Changing a minibinder against Streptomyces chorismate mutase

The target is a Streptomyces chorismate mutase, or possibly one domain of it. The binding site is a mostly helical surface beside a loop, with both hydrophobic and charged side chains. The binder is a 65-residue miniprotein. Every structure and outcome here is a computational prediction, and none comes from an experiment.

Target sequence: MSERPASAHRAAAGEDPARHGARLHELDGDIIRLIQRRVREDRLLQDARRAAGAARTDLAGENAVLRRYQETLGPAGAQLALLLIGLTRHRDQAPGGRQEQPSHEP

Starting binder: MTKEIVVEFIRDFAKKNKDDIDTNDLEDLGEYLRIKLSVKYPHLDLSGYSNKKLAEIYKEIAEEL

Modelled complex:
Amino acid sequence: MSERPASAHRAAAGEDPARHGARLHELDGDIIRLIQRRVREDRLLQDARRAAGAARTDLAGENAVLRRYQETLGPAGAQLALLLIGLTRHRDQAPGGRQEQPSHEP
Amino acid sequence: MTKEIVVEFIRDFAKKNKDDIDTNDLEDLGEYLRIKLSVKYPHLDLSGYSNKKLAEIYKEIAEEL
């Protein structure tokens, strides 16, 4: 029911690239919001693991996430999942100076 | 050249992560290494490397560091 004419004679053309662009813009907002929620839940999970005395890296848990993304989205999905897992670590470990040294490896 | 790629990847991974990685479950470690190898080298044939073998290579390299 939403009718928003960009011009008087093209109110609902499905061929308009700008409509697809607007839809993608809205989807990216949703994705970002879900990622932020994921970071918050992952932080709560890591806090609970720490309180229970678990090891610093939960390899089994991380493998489960990586496997799920790879099975659904292919090899790029595993890469995406690695980035998502990394977002939690960035927020929580703020000693300020500990970052990857790029390197002089050729 | 699969072996050279695997060994160098695991060496680099070990240099960066050896204090943070739990080696108590070799299957979990090997699966983790396999997935990271597959992300970095999508066409590498890892059929000759079990998860335990990858984890054992890691342990050998990490002990030498």
């Amino acid at each position: 029911m939403s009718e928003r004419p960009a011009s008087a004679h093209r109110a609902a053309a499905g061929e308009d690239p700008a409509r697809h662009g607007a839809r993608l813009h809205e989807l990216d907002g949703d994705i970002i919001r879900l990622i932020q929620r994921r970071v918050r839940e992952d932080r709560l999970l890591q806090d609970a693991r720490r309180a229970a005395g678990a090891a610093r890296t939960d390899l089994a848990g991380e493998n489960a996430v990586l496997r799920r993304y790879q099975e659904t989205l292919g090899p790029a999905g595993a890469q995406l999942a690695l980035l998502l897992i990394g977002l939690t670590r960035h927020r929580d470990q703020a000693p300020g100076g500990r970052q990857e040294q790029p390197s002089h490896e050729p | 050249m699969t072996k050279e790629i695997v060994v160098e990847f695991i060496r680099d991974f070990a240099k960066k992560n050896k204090d943070d990685i739990d080696t108590n479950d070799l299957e979990d470690l090997g699966e983790y290494l396999r997935i990271k190898l597959s992300v970095k080298y999508p066409h590498l044939d890892l059929s000759g490397y079990s998860n335990k073998k990858l984890a054992e290579i890691y342990k050998e390299i990490a002990e030498e560091l």

At the start, the binder's second helix does most of the touching. Its Asp28, Leu29, Glu31, Tyr32 and Ile35 lie along the target's helical stretch from Leu59 to Arg67, and its Val39 reaches the target's Ala78, Gln79 and Leu82. A binder loop, Asp20 to Asp22, meets the target from Ala55 to Leu59.

All changes are in the binder. Each mutant is made from, and compared with, the best design so far, which I call the parent sequence.

1. The first mutant changes aspartate 22 to glutamine, aspartate 28 to asparagine, leucine 29 to serine and glutamate 31 to asparagine. Predicted binding is weaker, and the starting design stays. In the parent sequence these residues touch the target's Ala55, Ala60, Leu59 and Asn63, and Glu31 forms a salt bridge with its Arg67. The mutant cannot be placed reliably, so its contacts are unknown. Giving up a hydrophobic side chain and a charge pair together is a plausible cause.

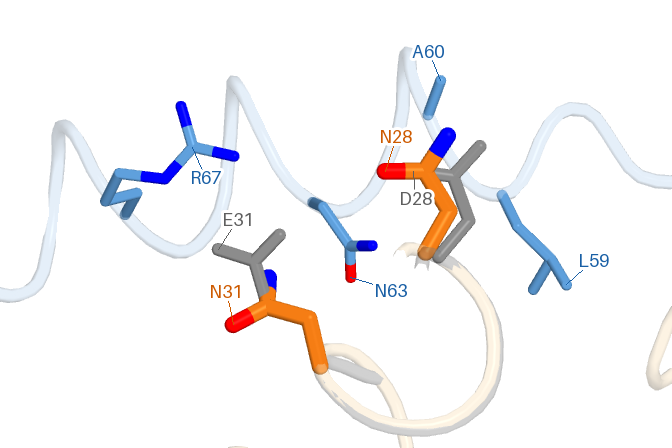
Aspartate 28 and glutamate 31 to asparagine, laid onto the earlier pose near the target's Leu59, Ala60, Asn63 and Arg67, with old side chains gray, new ones orange and target residues blue. Only one of the repeated predictions is pictured each time, with dashes for its possible hydrogen bonds; only those that persist from model to model count as bonds in the text.

2. Changing aspartate 28 to histidine leaves predicted binding about the same, so the parent sequence stays. Histidine keeps the contact with the target's Ala60 and the backbone hydrogen bond to its Asn63, and also reaches its Leu59. The position apparently does not need a negative charge, but the added contact brings no clear gain.

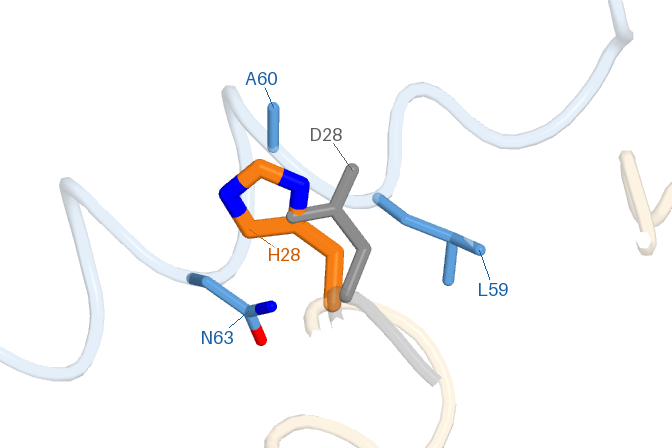
Aspartate 28 to histidine, with the target's Leu59, Ala60 and Asn63.

3. With tyrosine 32 changed to serine and lysine 36 to methionine, predicted binding is weaker, and neither is kept. Tyr32 lies against the target's Leu59, Glu62, Asn63 and Leu66 and hydrogen bonds to Glu62, whereas Lys36 only grazes its Leu82. No dependable pose emerges. I suspect serine is too short to fill the tyrosine's place, though the changes are not tested separately.

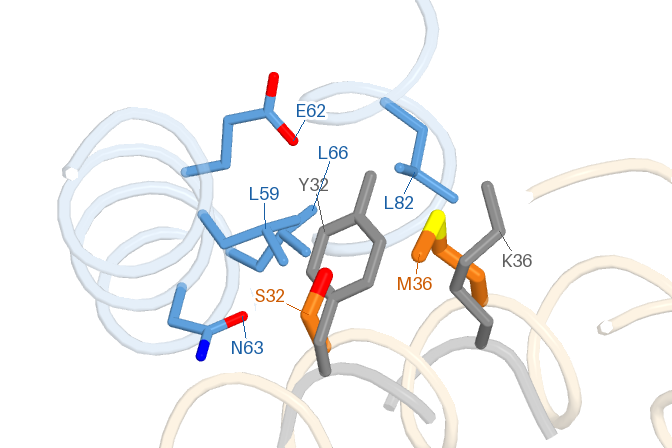
Tyrosine 32 to serine and lysine 36 to methionine, with the target's Leu59, Glu62, Asn63, Leu66 and Leu82.

4. Aspartate 12 to lysine makes no real difference to predicted binding and is not carried forward. Neither side chain holds a steady contact with the target, which probably explains why a charge reversal is tolerated here in the first helix. The binder's Asp22 slips off the target's Ala55 at no evident cost.

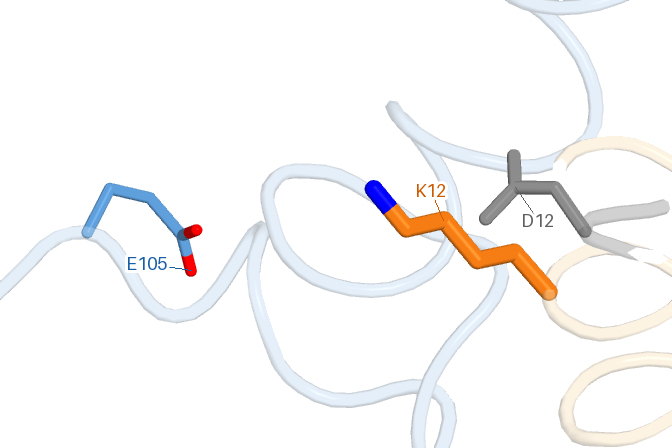
Aspartate 12 to lysine, with the target's Glu105.

5. Next come asparagine 17 to glutamate and lysine 36 to leucine. Predicted binding is stronger, and this becomes the parent sequence. Asn17 had no lasting contact, but Glu17 forms a salt bridge with the target's Arg91. Leu36 settles against the target's Leu82, a natural hydrophobic partner that lysine only brushed. Either or both could account for the gain, which comes despite the binder's Asp22 leaving the target's Ala55.

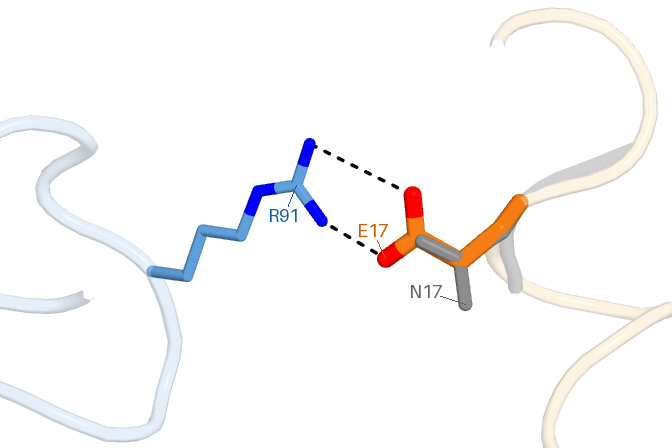
Asparagine 17 to glutamate, with the target's Arg91 and the old binder laid onto the new pose.

6. Leucine 36 to tyrosine, on its own, gives weaker predicted binding, so leucine stays. Leu36 rests on the target's Leu82, while the tyrosine mutant has no trustworthy placement. A large, rigid ring may fit this spot poorly, but there are no new contacts to check that against.

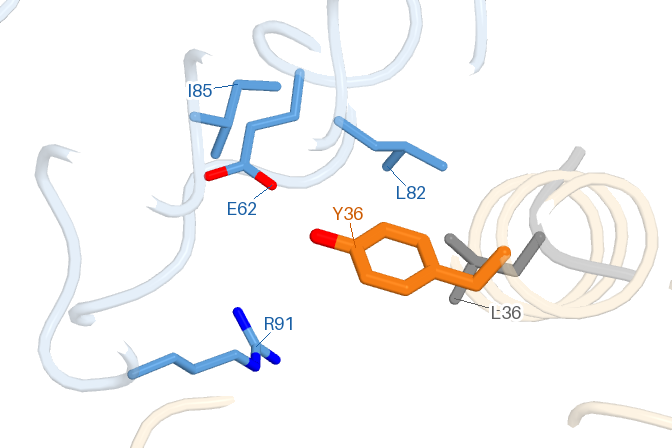
Leucine 36 to tyrosine, with the target's Glu62, Leu82, Ile85 and Arg91.

7. When isoleucine 35 is changed to phenylalanine, predicted binding is stronger, and the change is carried forward. Isoleucine rested only on the target's Leu66, whereas the ring reaches its Leu66, Arg67, Gln70 and Ala78. The pose shifts, and the binder's Tyr32 gains a hydrogen bond to the target's Arg91. This single change earns the credit, probably because the ring covers surface that isoleucine left open.

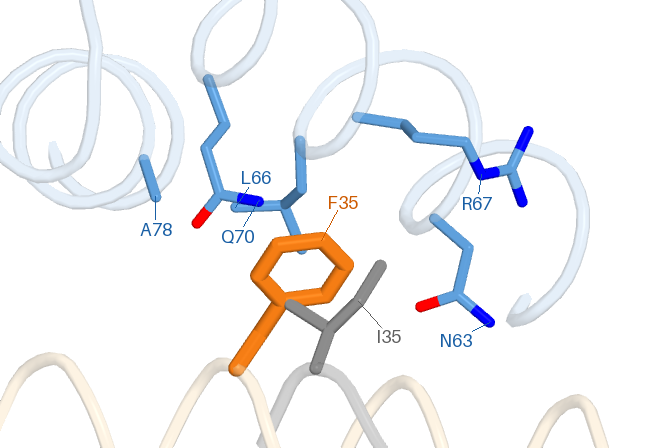
Isoleucine 35 to phenylalanine, with the target's Asn63, Leu66, Arg67, Gln70 and Ala78.

8. This mutant combines glutamate 4 to methionine, phenylalanine 9 to methionine, isoleucine 10 to leucine and aspartate 20 to serine. It has weaker predicted binding and is set aside. The first three positions make no steady target contact before or after. Asp20 lay against the target's Arg56 in a salt bridge, while Ser20 offers only a backbone hydrogen bond to its Thr57. The pose moves, and the binder's Tyr32 loses the target's Arg91. The missing charge pair is the clearest suspect, though the other changes could disturb the binder's fold.

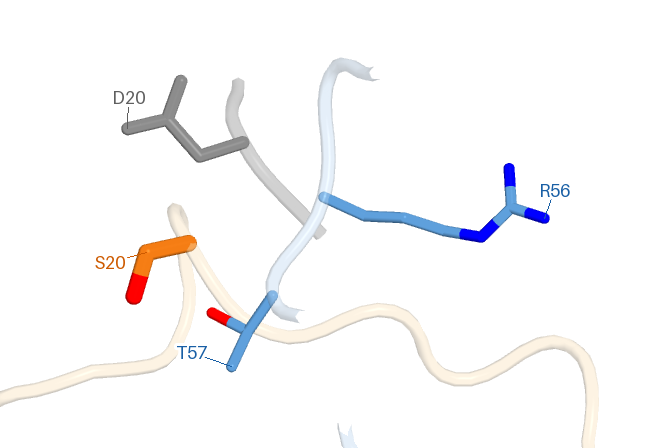
Aspartate 20 to serine, with the target's Arg56 and Thr57.

9. Lysine 16 to methionine, together with tyrosine 32 to lysine, makes predicted binding much weaker. The parent sequence stands. Position 16 loses only a faint touch on the target's Ala94. In a shifted pose, Lys32 forms a salt bridge with the target's Glu62 and still meets its Leu59 and Leu66, but lacks the tyrosine's broader packing and its hydrogen bond to the target's Arg91. A charge pair on a slender chain may be a poor trade for the ring.

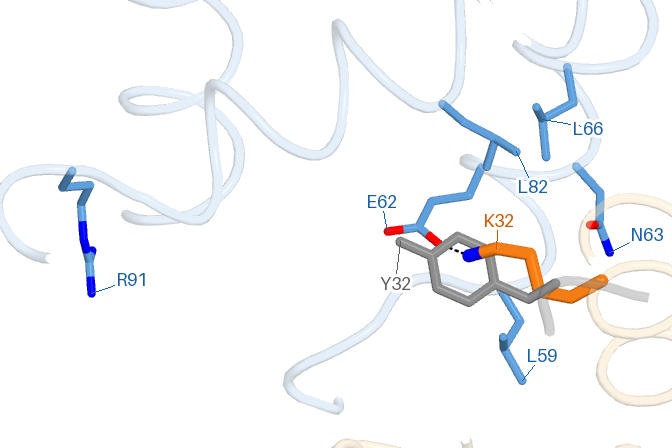
Tyrosine 32 to lysine, with the target's Leu59, Glu62, Asn63, Leu66, Leu82 and Arg91.

10. For leucine 29 to methionine, glutamate 31 to serine and tyrosine 41 to glutamine, predicted binding is much weaker, and all three are dropped. Met29 keeps the contact with the target's Leu59, and position 41 stays off the interface. Glu31 lay against the target's Asn63 and Arg67 and formed a salt bridge with the latter, but short, neutral serine hardly reaches either. That looks like the main loss, although the pose also shifts and the binder's Tyr32 loses its bond to the target's Arg91.

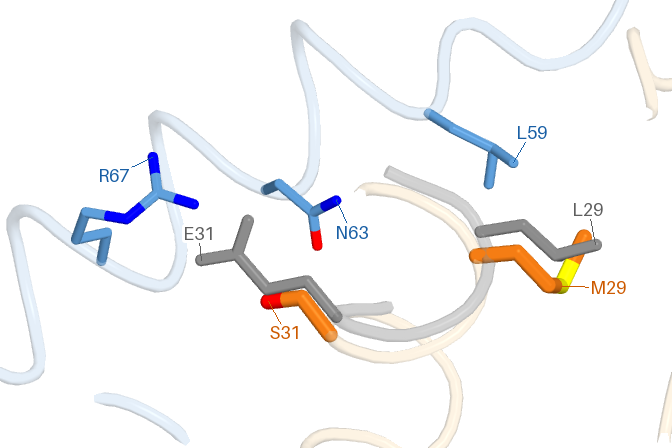
Glutamate 31 to serine and leucine 29 to methionine, with the target's Leu59, Asn63 and Arg67.

11. Here the changes are aspartate 12 to glutamate, lysine 16 to arginine and aspartate 28 to valine. Stronger predicted binding makes this the parent sequence. Neither Glu12 nor Arg16 steadily touches the target. Val28 keeps the target's Ala60 and Asn63 and adds its Leu59. As the pose shifts, the binder's Asp20 gains a backbone-to-backbone hydrogen bond with the target's Arg56, and its Tyr32 loses the target's Arg91. Valine suits a leucine and an alanine chemically, but histidine reached the same residues without a gain, so the contacts are an incomplete explanation.

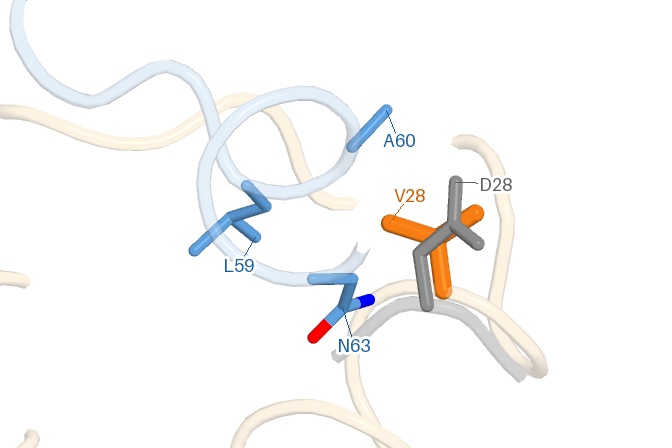
Aspartate 28 to valine, with the target's Leu59, Ala60 and Asn63.

12. The next mutant changes phenylalanine 9 to valine, leucine 26 to threonine, tyrosine 32 to arginine and leucine 36 to glutamate. Predicted binding comes out stronger, and all four go forward. Positions 9 and 26 have no steady target contacts, and Glu36 rests on the target's Leu82 as leucine did. Arg32 keeps the target's Leu59 and replaces the hydrogen bond to its Glu62 with a salt bridge. However, it gives up the target's Asn63 and Leu66 and sits near the like-charged Arg89, while the binder's Leu29 leaves the target's Leu59. These contacts do not readily explain the gain, and no one change can be credited.

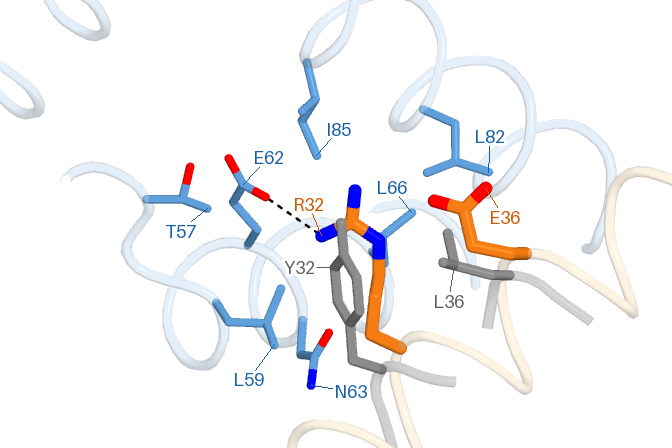
Tyrosine 32 to arginine and leucine 36 to glutamate, with the target's Thr57, Leu59, Glu62, Asn63, Leu66, Leu82 and Ile85.

13. Valine 6 to alanine, asparagine 24 to serine, leucine 33 to proline and serine 38 to glutamine together weaken predicted binding, leaving the parent sequence in place. None of the old residues steadily touches the target, and of the new ones only Gln38 grazes it, at Gln70. The binder's Glu17 and Phe35 even gain contacts with the target's Thr57 and Gln70, respectively. The cause may instead be the fold, since proline lacks a backbone amide hydrogen and could distort the second helix.

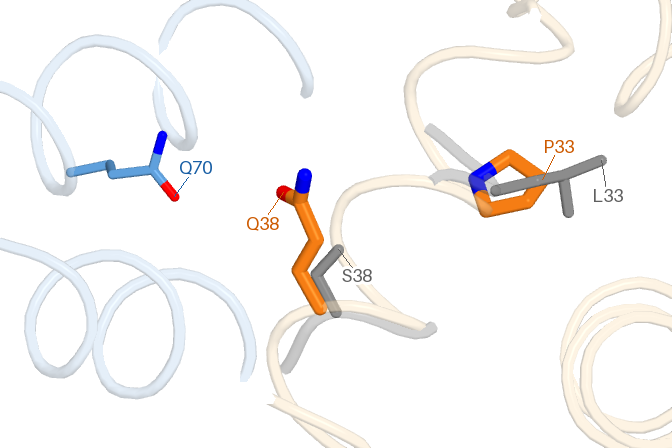
Serine 38 to glutamine and leucine 33 to proline, with the target's Gln70.

14. Take phenylalanine 13 to tyrosine, aspartate 22 to glutamate, valine 28 to isoleucine and leucine 65 to alanine. Predicted binding is far weaker, and the mutant is discarded. Tyr13 skims the target's Leu59 as phenylalanine did, Ile28 matches valine's contacts, and position 65 has none. Glu22 loses faint touches on the target's Ala55 and Leu59, and the binder's Asp20 and Ile21 both lose their hold on its Thr57. A displaced binder loop may contribute, but which change moves it is unclear.

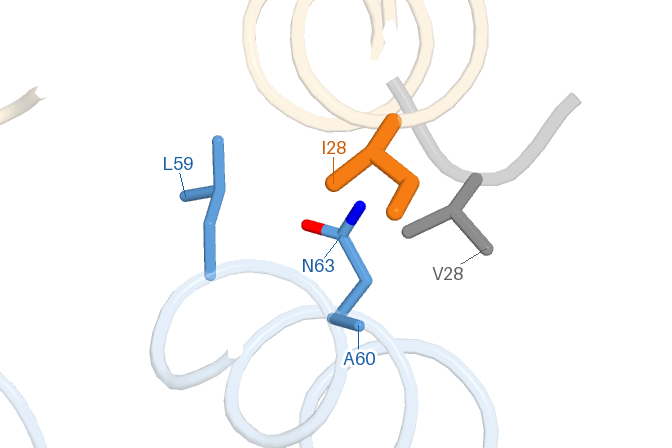
Valine 28 to isoleucine, with the target's Leu59, Ala60 and Asn63.

15. Changing phenylalanine 13 to leucine, glutamate 17 to tyrosine, aspartate 20 to alanine and glutamate 31 to glutamine gives much weaker predicted binding. None is kept. In the parent sequence, Glu17, Asp20 and Glu31 form salt bridges with the target's Arg89, Arg56 and Arg67, respectively, and all three vanish. On the target, Tyr17 still leans on Arg89, Ala20 keeps backbone bonds to Thr57, Gln31 just brushes Asn63, and Leu13 no longer reaches Leu59. The binder's Phe35 also loses the target's Ala78. New packing by the binder's Leu29 and Arg32 apparently cannot make up for the lost charge pairs.

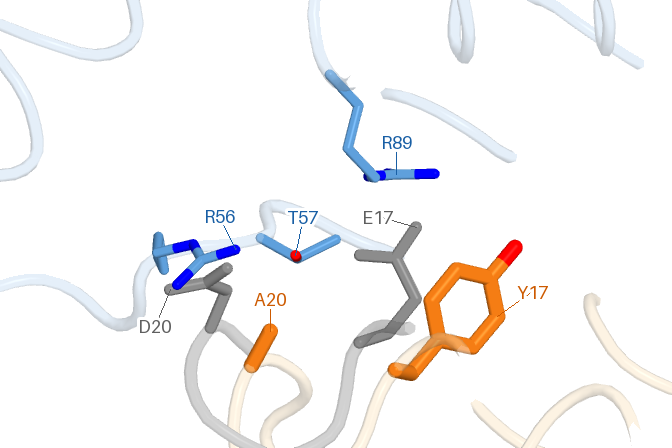
Aspartate 20 to alanine and glutamate 17 to tyrosine, with the target's Arg56, Thr57 and Arg89.

16. With just arginine 32 changed to lysine, predicted binding is far weaker, so arginine stays. Lysine keeps the contact with the target's Leu59 and the salt bridge to its Glu62, adds a backbone hydrogen bond to its Asn63, and is no longer close to its Arg89. The contacts do not explain the drop. Arginine's flat guanidinium group may fill the space in a way that lysine's amine cannot, which would also fit tyrosine's ring being tolerated and the result of mutant 9.

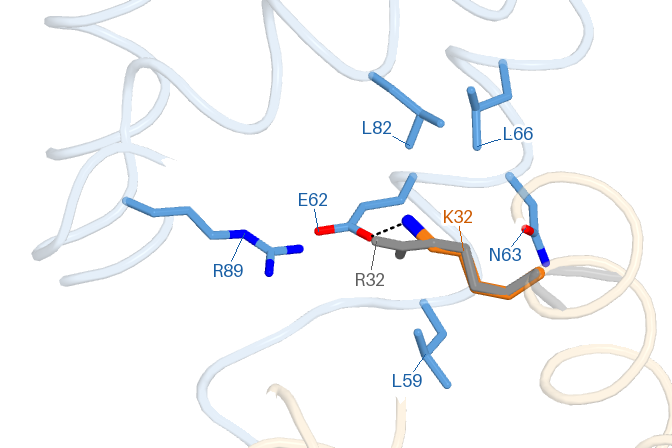
Arginine 32 to lysine, with the target's Leu59, Glu62, Asn63, Leu66, Leu82 and Arg89 and the old binder laid onto the new pose.

17. Glutamate 17 to methionine plus aspartate 20 to tyrosine yields weaker predicted binding, and the parent sequence is retained. Met17 lies against the target's Arg89 but cannot pair with its charge. Tyr20 loses the target's Arg56 and has only a backbone hydrogen bond to its Thr57, which the binder's Ile21 stops touching. Despite new contacts from the binder's Asp19 and Phe35, neutral side chains seem poor substitutes for the two acids.

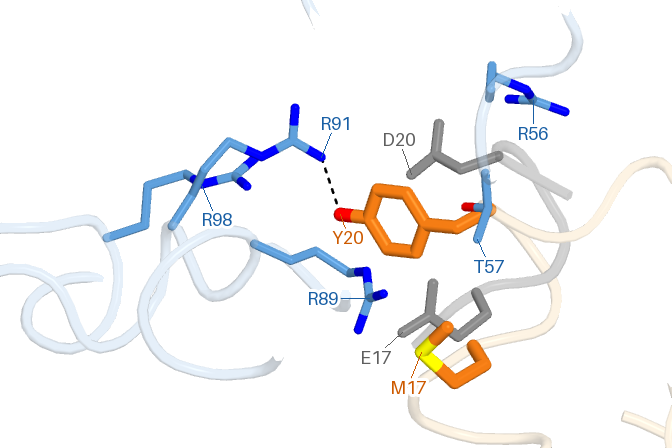
Aspartate 20 to tyrosine and glutamate 17 to methionine, with the target's Arg56, Thr57, Arg89, Arg91 and Arg98.

18. After changing glutamate 31 to phenylalanine and arginine 32 to isoleucine, predicted binding is much weaker, and neither change is adopted. The old residues form salt bridges with the target's Arg67 and Glu62, and Glu31 also hydrogen bonds to its Asn63. The mutant's position on the target is too uncertain to read contacts from. Hydrophobic side chains can supply none of these bonds, which is the likely problem.

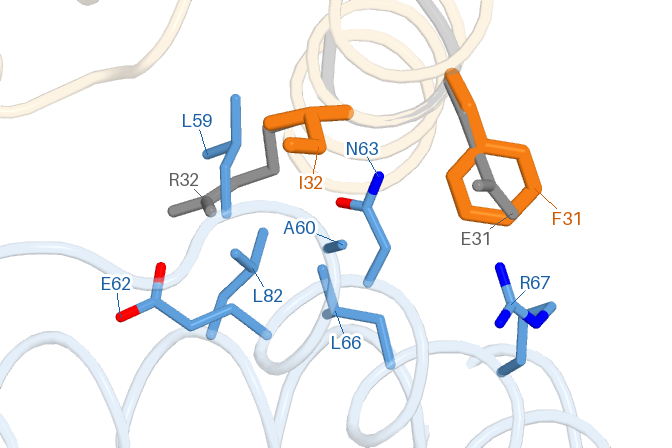
Arginine 32 to isoleucine and glutamate 31 to phenylalanine, laid onto the earlier pose near the target's Leu59, Ala60, Glu62, Asn63, Leu66, Arg67 and Leu82.

The best design overall is mutant 12, which also inherits changes from mutants 5, 7 and 11. Its predicted binding is much stronger than the starting design's, and its interface is modelled with confidence.

Final binder: MTKEIVVEVIREFAKREKDDIDTNDTEVLGERLRFELSVKYPHLDLSGYSNKKLAEIYKEIAEEL

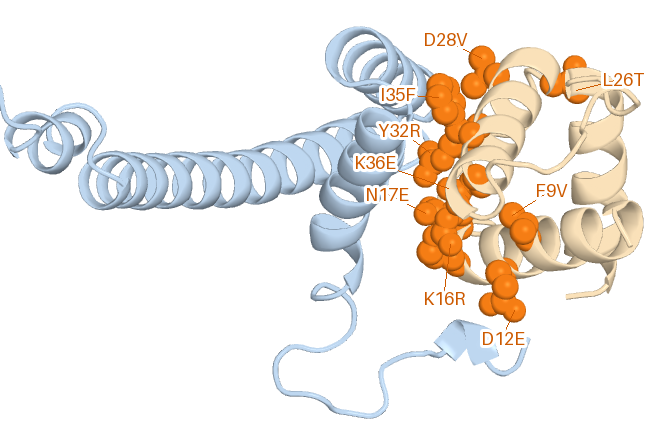
The whole final complex, with the target pale blue, the binder pale orange and side chains that differ from the start as orange spheres.

So what does this target want? The predictions favor acidic side chains at binder positions 17, 20 and 31, facing the target's Arg89, Arg56 and Arg67. Every mutant that removes one has weaker predicted binding, though always alongside other changes. They also favor keeping the binder's Asp20 and Ile21 against the target's Thr57.

Along the second helix, they favor a small hydrophobic residue such as valine at 28, against the target's Leu59 and Ala60, and arginine at 32, paired with its Glu62. Phenylalanine at 35, covering the target's Leu66, Arg67 and Ala78, is the only gain traced to a single change. Leucine or glutamate at 36 can rest on the target's Leu82, while the binder's unchanged Val39 meets the target's Ala78, Gln79 and Leu82.

The predictions argue most directly against lysine at 32 and tyrosine at 36. With less certainty, they also argue against proline in the second helix and against trading the interface's charged residues for neutral ones, whether small or bulky.